Lessons from a minibinder for a HigA antidote protein

The target is a HigA family addiction module antidote protein.

Target sequence: MQMCDVDIMFIHPGEDLAEHLEELGISHAQFAEVLGVTPYRVSQIMDRRAPVTAEMALRIGRAFGQSAELWMNLQQMYDLEVARATVDVSAIEPLYEPLPDDWEPPMESEEDAKRRDASPVQDLAAIGETTRV

Starting binder sequence: SEKEKKRAKKLAFEAVDATFEVIKESDFSEEDKRKYIRRLNQLYVESKMAADAVDSPEIREKFERIMEIIKTMRELAKKGDPEGLKKLLKEVSQ

The predicted pose of the binder on its target:
């Protein structure tokens, strides 16, 4: 079980919790009492052995005056970073045609920037812009 | 609207402030890098949630730009590249 070396840094939400508890000067057991859960549940998250579940995200968010969504998104970020480093999906055949590498969701700003609300006549001059790269 | 534009400015300021503090205080120890990246992750997530919540494409773009800047900050921190962070701060301040 070998991780990519020093160029990958995985930060589990348990580390964020540990920072909060250090700042407050309270133990895992004291924090568990605040949350109304067992110390085991807190320690499992702190030891990176359990995820922050939706229930725990609600409890933790309430305790810190933060949203549960913050904690769920921190967990999602960790989960995807780890999965991208460890899961090989190359054997999976796409069921749909992949999006092009240069695909962007429809956005107004690109076309607005190109036009710049300039007159339509200057669109002919803008043809030269496609050659600047 | 104006409330969300102000939120975007606050998030951008906090990312810049955190970067300035880490450059000022450290040789990029592993502890300093992890603490900095933890803060960046929180700011990234807050920016993503704000982008998801707004209907205005213009305002959403501001949050998405903040997210891209934070991604660059994280990569430079992982490399232990404080000169790259200083250069980025200079560019963002323009």
């Amino acid at each position: 079980m070998q991780m990519c070396d020093v160029d990958i840094m995985f930060i589990h939400p348990g580390e964020d919790l540990a920072e909060h508890l250090e700042e407050l000067g309270i133990s895992h057991a004291q924090f568990a009492e605040v949350l109304g859960v067992t110390p085991y549940r807190v320690s499992q998250i702190m030891d990176r052995r359990a995820p922050v579940t939706a229930e725990m995200a609600l409890r933790i968010g309430r305790a810190f005056g933060q949203s549960a969504e913050l904690w769920m998104n921190l967990q999602q970020m960790y989960d995807l970073e780890v999965a991208r480093a460890t899961v090989d999906v190359s054997a999976i055949e796409p069921l749909y045609e992949p999006l092009p590498d240069d695909w962007e969701p429809p956005m107004e700003s690109e076309e607005d920037a190109k036009r710049r609300d300039a007159s339509p006549v200057q669109d002919l001059a803008a043809i030269g812009e496609t050659t600047r790269v | 609207s104006e409330k969300e534009k102000k939120r975007a400015k606050k998030l951008a300021f906090e990312a810049v402030d955190a970067t300035f503090e880490v450059i000022k205080e450290s040789d990029f120890s592993e502890e300093d890098k992890r603490k900095y990246i933890r803060r960046l992750n929180q700011l990234y997530v807050e920016s993503k949630m704000a982008a998801d919540a707004v209907d205005s494409p213009e305002i959403r773009e501001k949050f998405e730009r903040i997210m891209e800047i934070i991604k660059t900050m994280r990569e430079l921190a992982k490399k232990g590249d404080p000169e790259g962070l200083k250069k980025l701060l200079k560019e963002v301040s323009q």

Nothing here was measured: all structures and effects on binding are a model's predictions.

Round 1. What does Q42->Y, in the binder's second helix, do?

Result: The design is predicted to bind better. Q42 hydrogen-bonded to target D16. In a shifted pose, tyrosine rests against target D16, H20, L70 and L74 and hydrogen-bonds to H20. A ring with a polar tip seems to suit this partly greasy, partly polar patch. This becomes the working design.

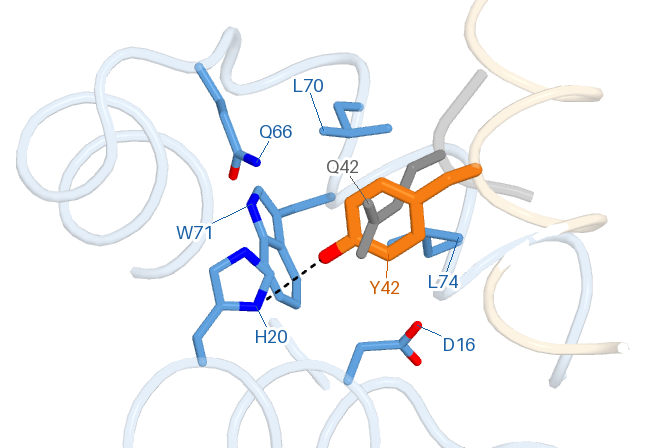
Q42->Y near target D16, H20, L70 and L74, with the old side chain gray, the new one orange and target residues blue. In every panel, a dashed line is a polar contact in that particular model; the text goes by what most predictions agree on, which may be fewer bonds.

Round 2. How does Y42->E/Y44->L/M49->E, all in the second helix, fare?

Result: It badly underperforms in silico, with no reliable pose. Besides Y42's contacts, it disturbs Y44 against target M77 and M49 against target E69 and L70. Glutamate near target D16 may be repelled, but no replacement can be singled out.

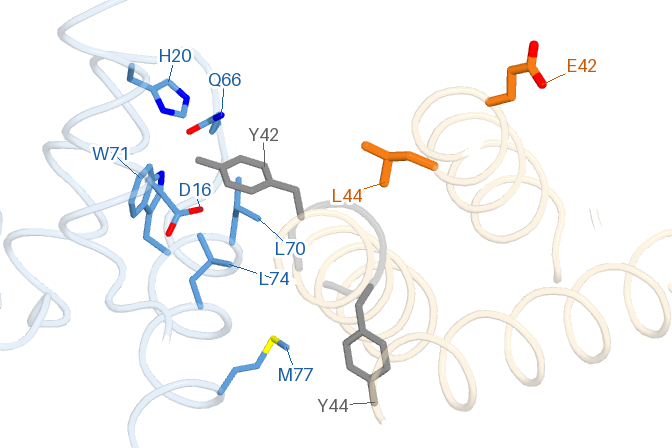
Y42->E/Y44->L laid onto the earlier pose, near target D16, H20, L70 and M77.

Round 3. What about R34->Q in the second helix with K78->H in the third?

Result: Binding is predicted to be far worse, and the pose is uncertain. R34 lay against target M9 and I11, hydrogen-bonded to the F10 backbone and formed a salt bridge with E15. K78 paired with target E81. Losing these positive charges plausibly hurts against an acidic surface.

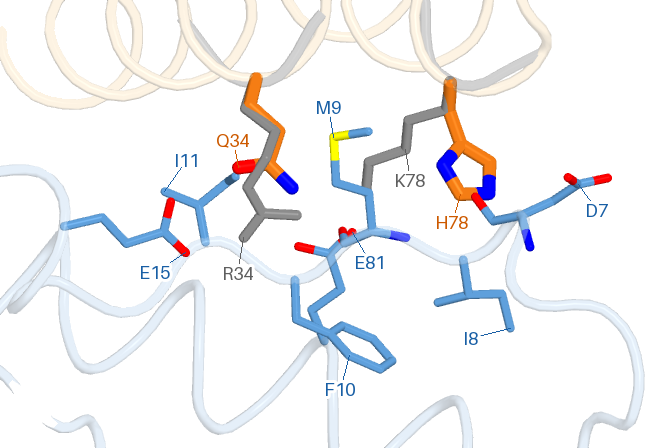
R34->Q/K78->H laid onto the earlier pose, near target F10, E15 and E81.

Round 4. Does R60->N, in the third helix, matter?

Result: It is expected to reduce affinity sharply. Neither residue touches the target steadily, so local contacts do not explain this. The pose shifts, with binder R74 and K78 losing salt bridges to target E81 and binder R39 gaining them with target E19 and E23.

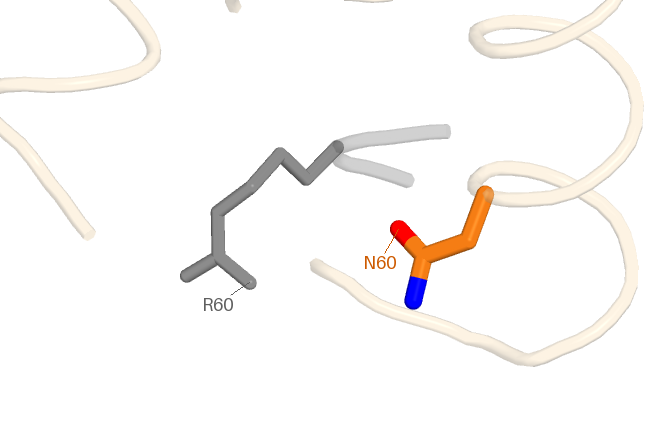
R60->N with the old binder laid onto the new pose and no target residue close enough to draw.

Round 5. What follows from K33->Y/R34->N/R74->P, spanning the second and third helices?

Result: The variant is predicted to bind far worse. K33 rested on target M9, whereas tyrosine only grazes C4 and V6. N34 keeps none of arginine's contacts, and P74 gives up the salt bridge to target E81. Proline may also distort its helix. The binder shifts, drawing N41 and Y44 off target M77.

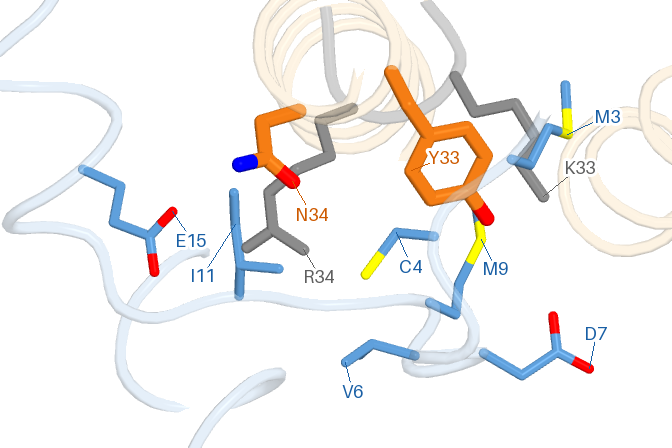
R34->N/K33->Y near target C4, V6, M9 and E15.

Round 6. How does K35->Y/Y42->F/Y44->W change the second helix's fit?

Result: It underperforms heavily in silico. Y35 leans on target E19, which lysine only brushed, and W44 still meets target M77. F42 keeps tyrosine's neighbors but lacks the hydroxyl for bonding to target H20. That may contribute, though the pose also shifts and the salt bridges to target E81 break.

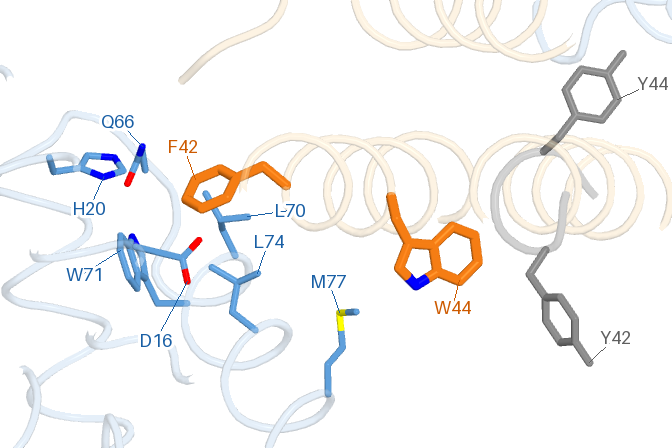
Y42->F/Y44->W with the old binder laid onto the new pose, near target H20, L70 and M77.

Round 7. What happens with I37->F/V45->Q/R60->V?

Result: Expected affinity falls steeply, and no dependable pose emerges. In the second helix, I37 lightly touched target M9 and I11, while V45 sat against L70 and N73. Larger side chains might crowd these sites, but R60 changes too, and replacing it alone was already costly.

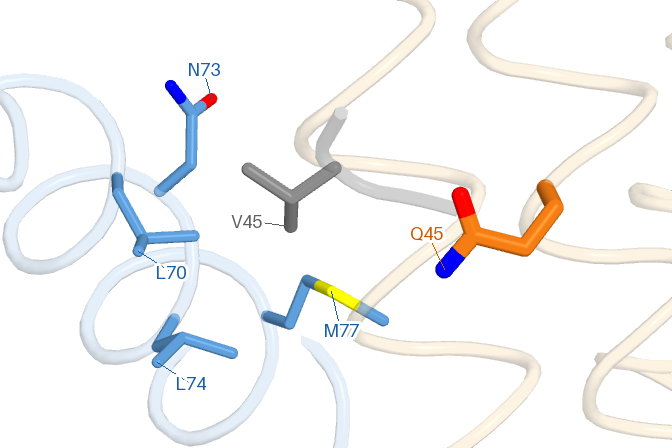
V45->Q laid onto the earlier pose, near target L70, N73 and L74.

Round 8. And N41->F/Y42->I/K78->A?

Result: This is predicted to bind far worse, without a trustworthy pose. N41, in the second helix, touched target M77. Isoleucine lacks Y42's reach and hydroxyl, and alanine cannot reproduce K78's salt bridge to target E81. Any of these changes could contribute.

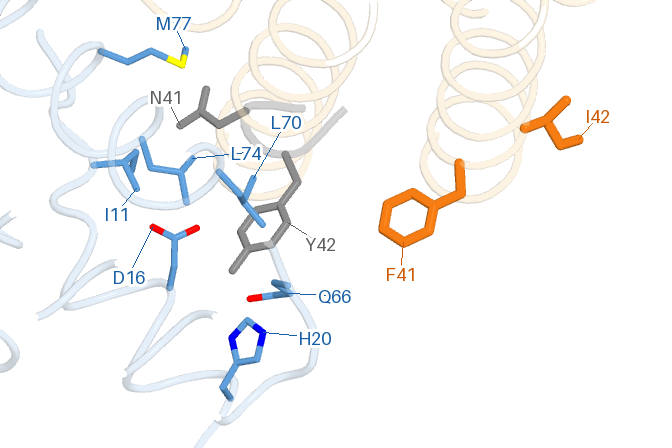
Y42->I/N41->F laid onto the earlier pose, near target H20, L74 and M77.

Round 9. How is E30->D/R34->K/R38->H received in the second helix?

Result: It severely underperforms in silico, leaving the pose unresolved. E30 hardly touched target M9, but R38 lay along I11, E15 and D16 and formed salt bridges with E15 and E19. Histidine is shorter and mostly neutral, while K34 keeps arginine's charge without its broad hydrogen-bonding head. Similar residues need not be interchangeable.

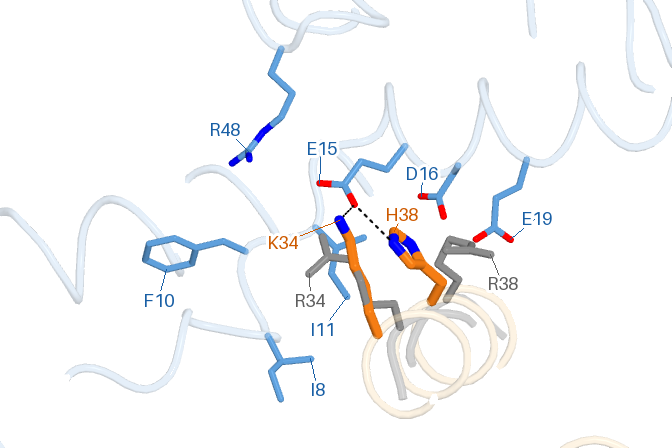
R38->H/R34->K near target F10, I11, E15 and E19.

Round 10. What does E30->R/E58->A do?

Result: The pair is expected to enhance affinity and joins the working design. R30 rests on target I8, where glutamate only skimmed M9. Position 58, in the third helix, makes no lasting contact either way. As the pose shifts, Y42 gains a hydrogen bond to target Q66, and R38 loses its salt bridge to E15. Removing negative charge may help, though neither replacement is isolated.

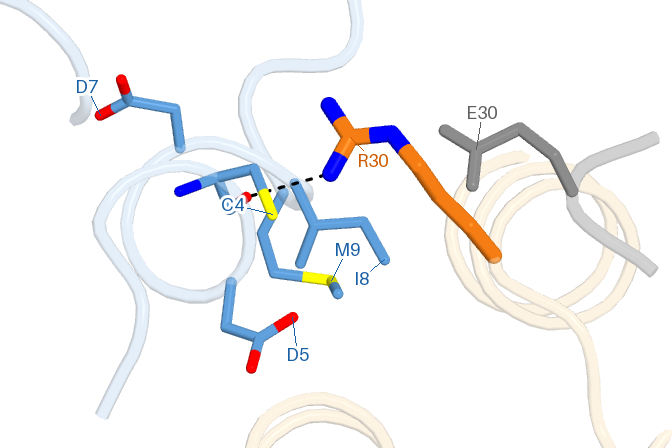
E30->R near target D7, I8 and M9.

Round 11. What is the effect of V45->A?

Result: The design is predicted to bind worse. Valine touched target L70, N73 and L74. Alanine keeps the latter two, and its backbone hydrogen-bonds to N73, but it misses L70. Binder R30 also leaves target I8. Uncovering L70 is a plausible cost.

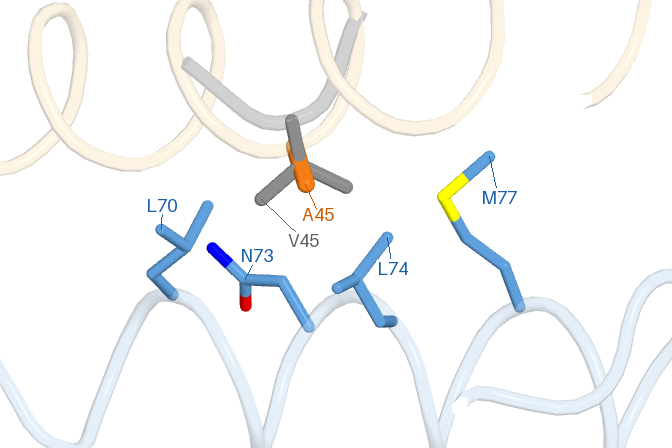
V45->A near target L70, N73 and L74.

Round 12. How does R30->L/K33->L/R34->W fare?

Result: It underperforms by a wide margin in silico, with no convincing pose. K33 had no steady contact, but R30 touched target I8, and R34 bonded to the I8 and F10 backbones and paired with E15. Hydrophobic replacements probably cannot supply that polar network.

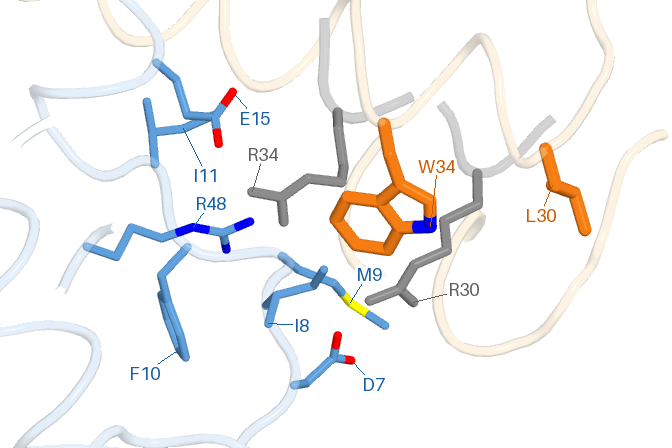
R34->W/R30->L near target I8, F10 and E15.

Round 13. What comes of V45->A/M49->E/I66->L?

Result: The combination is predicted to bind better and becomes the working design. A45 again trades target L70 for a backbone hydrogen bond to N73. E49 hydrogen-bonds to target S67, where methionine lay against E69 and L70. Position 66, in the binder's third helix, stays out of steady contact. The shifted pose brings binder E46 onto target L70 and I37 onto I8, perhaps offsetting the smaller alanine. Since V45->A alone lost ground, its partners evidently matter.

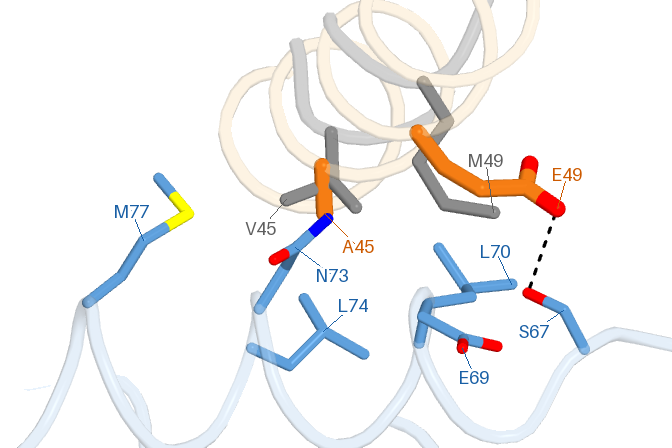
V45->A/M49->E near target S67, L70 and N73.

Round 14. What about Y42->N/A45->F?

Result: Affinity is expected to drop. N42 hydrogen-bonds to target D16 but gives up H20, Q66, L70 and L74. F45 reaches target M77 and loses the backbone bond to N73, while binder Y44 slips off M77. The new ring apparently does not make up for these losses.

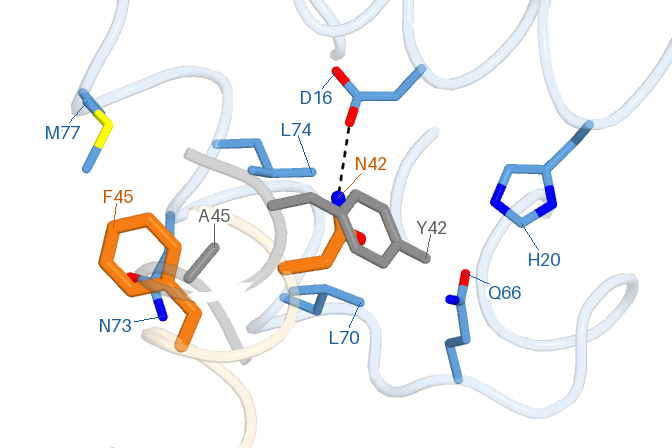
Y42->N/A45->F near target D16, H20, N73 and M77.

Round 15. What does R30->E do?

Result: It underperforms in silico. In the working design, R30 now touches target C4 and forms a salt bridge with D7. Glutamate makes no steady contact, and binder I37 leaves target I8. This lone reversal suggests that arginine itself helps beside the acidic D7.

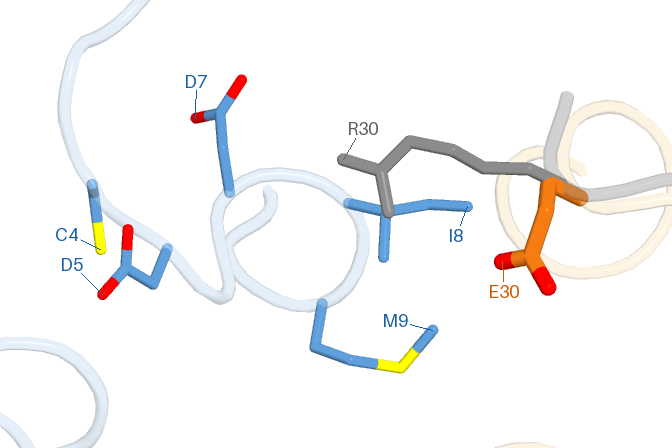
R30->E near target C4, D7 and I8.

Round 16. How does R38->H fare on its own?

Result: Binding is predicted to be far worse. Arginine lay along target I11, E15 and D16 and paired with E19, and histidine holds none of them. As the binder moves, R30 loses target D7 and I37 loses I8 and M9. R38 seems to anchor this end of the helix.

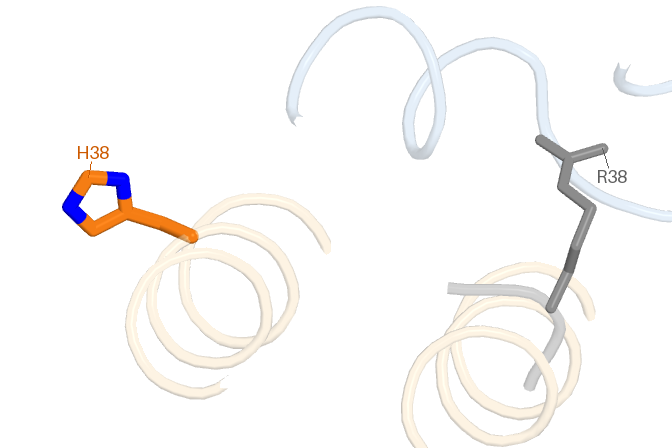
R38->H with the old binder laid onto the new pose and no target residue near enough to draw.

Round 17. What follows from R30->V/E46->R/K48->L in the second helix?

Result: A large loss of affinity is expected. V30 touches target I8 instead of C4 and D7. R46 still meets target L70, and L48, like lysine, only grazes N73. The pose shifts, and binder R34 loses its bond to the target's F10 backbone. The missing D7 salt bridge may explain only part of the loss.

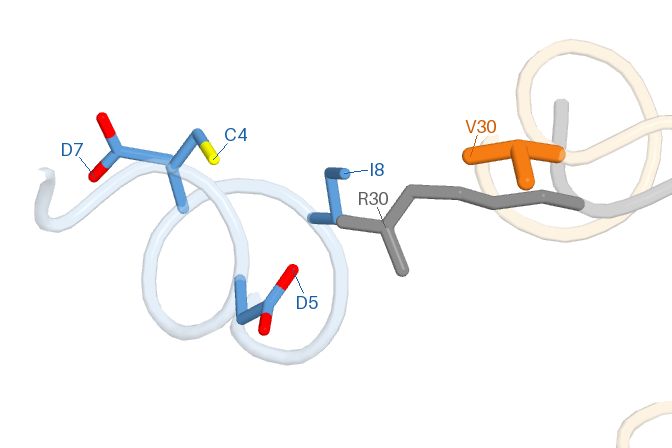
R30->V near target C4, D7 and I8.

Round 18. What does Y42->K do?

Result: It underperforms drastically in silico. Lysine touches target D16 but loses L70, L74 and the hydrogen bonds to H20 and Q66. Binder K78 gains a salt bridge to target E81, without rescuing the design. Positive charge seems a poor substitute for tyrosine's ring and hydroxyl.

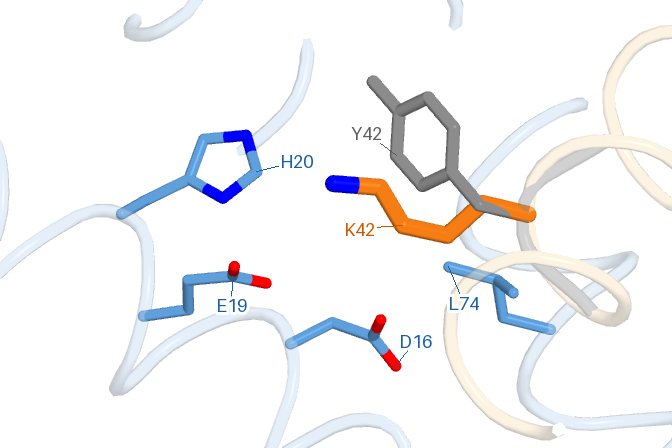
Y42->K with the old binder laid onto the new pose, near target D16, H20 and L74.

The best design is that of round 13, carrying E30->R/Q42->Y/V45->A/M49->E/E58->A/I66->L. It is predicted to bind far better than the start, with a confidently modelled interface.

Final sequence: SEKEKKRAKKLAFEAVDATFEVIKESDFSREDKRKYIRRLNYLYAESKEAADAVDSPAIREKFERLMEIIKTMRELAKKGDPEGLKKLLKEVSQ

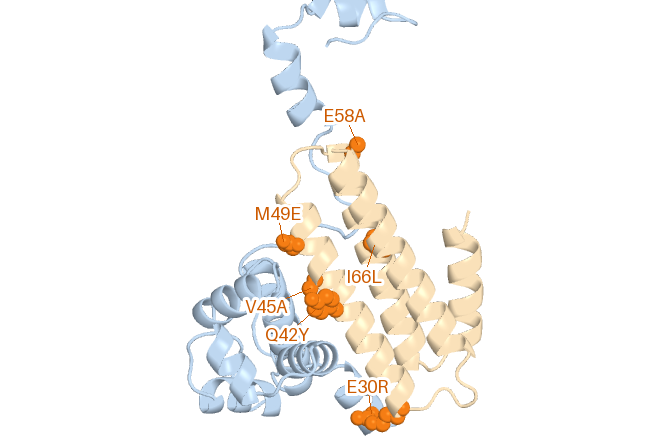
The final complex, with the target pale blue, the binder pale orange and side chains differing from the start as orange spheres.

What does this target want? The predictions favor an interface carried by the binder's second helix. At one end, they favor arginines: R30 for target D7, R34 for E15 and the F10 backbone, and R38 for E19. Single replacements support 30 and 38, while 34 changed only in combinations. Nearby, binder I37 supplies nonpolar contact with target I8 and M9.

In the middle, they favor tyrosine at 42, its ring against target L70 and L74 and its hydroxyl within reach of H20 and Q66, while binder N41 and Y44 meet target M77. Further along, a small A45 against target N73 is favored only together with E49, which bonds to target S67, and binder L66.

The predictions argue against giving up those arginines or Y42, and against assuming that a residue away from the target, such as binder R60, is free to change.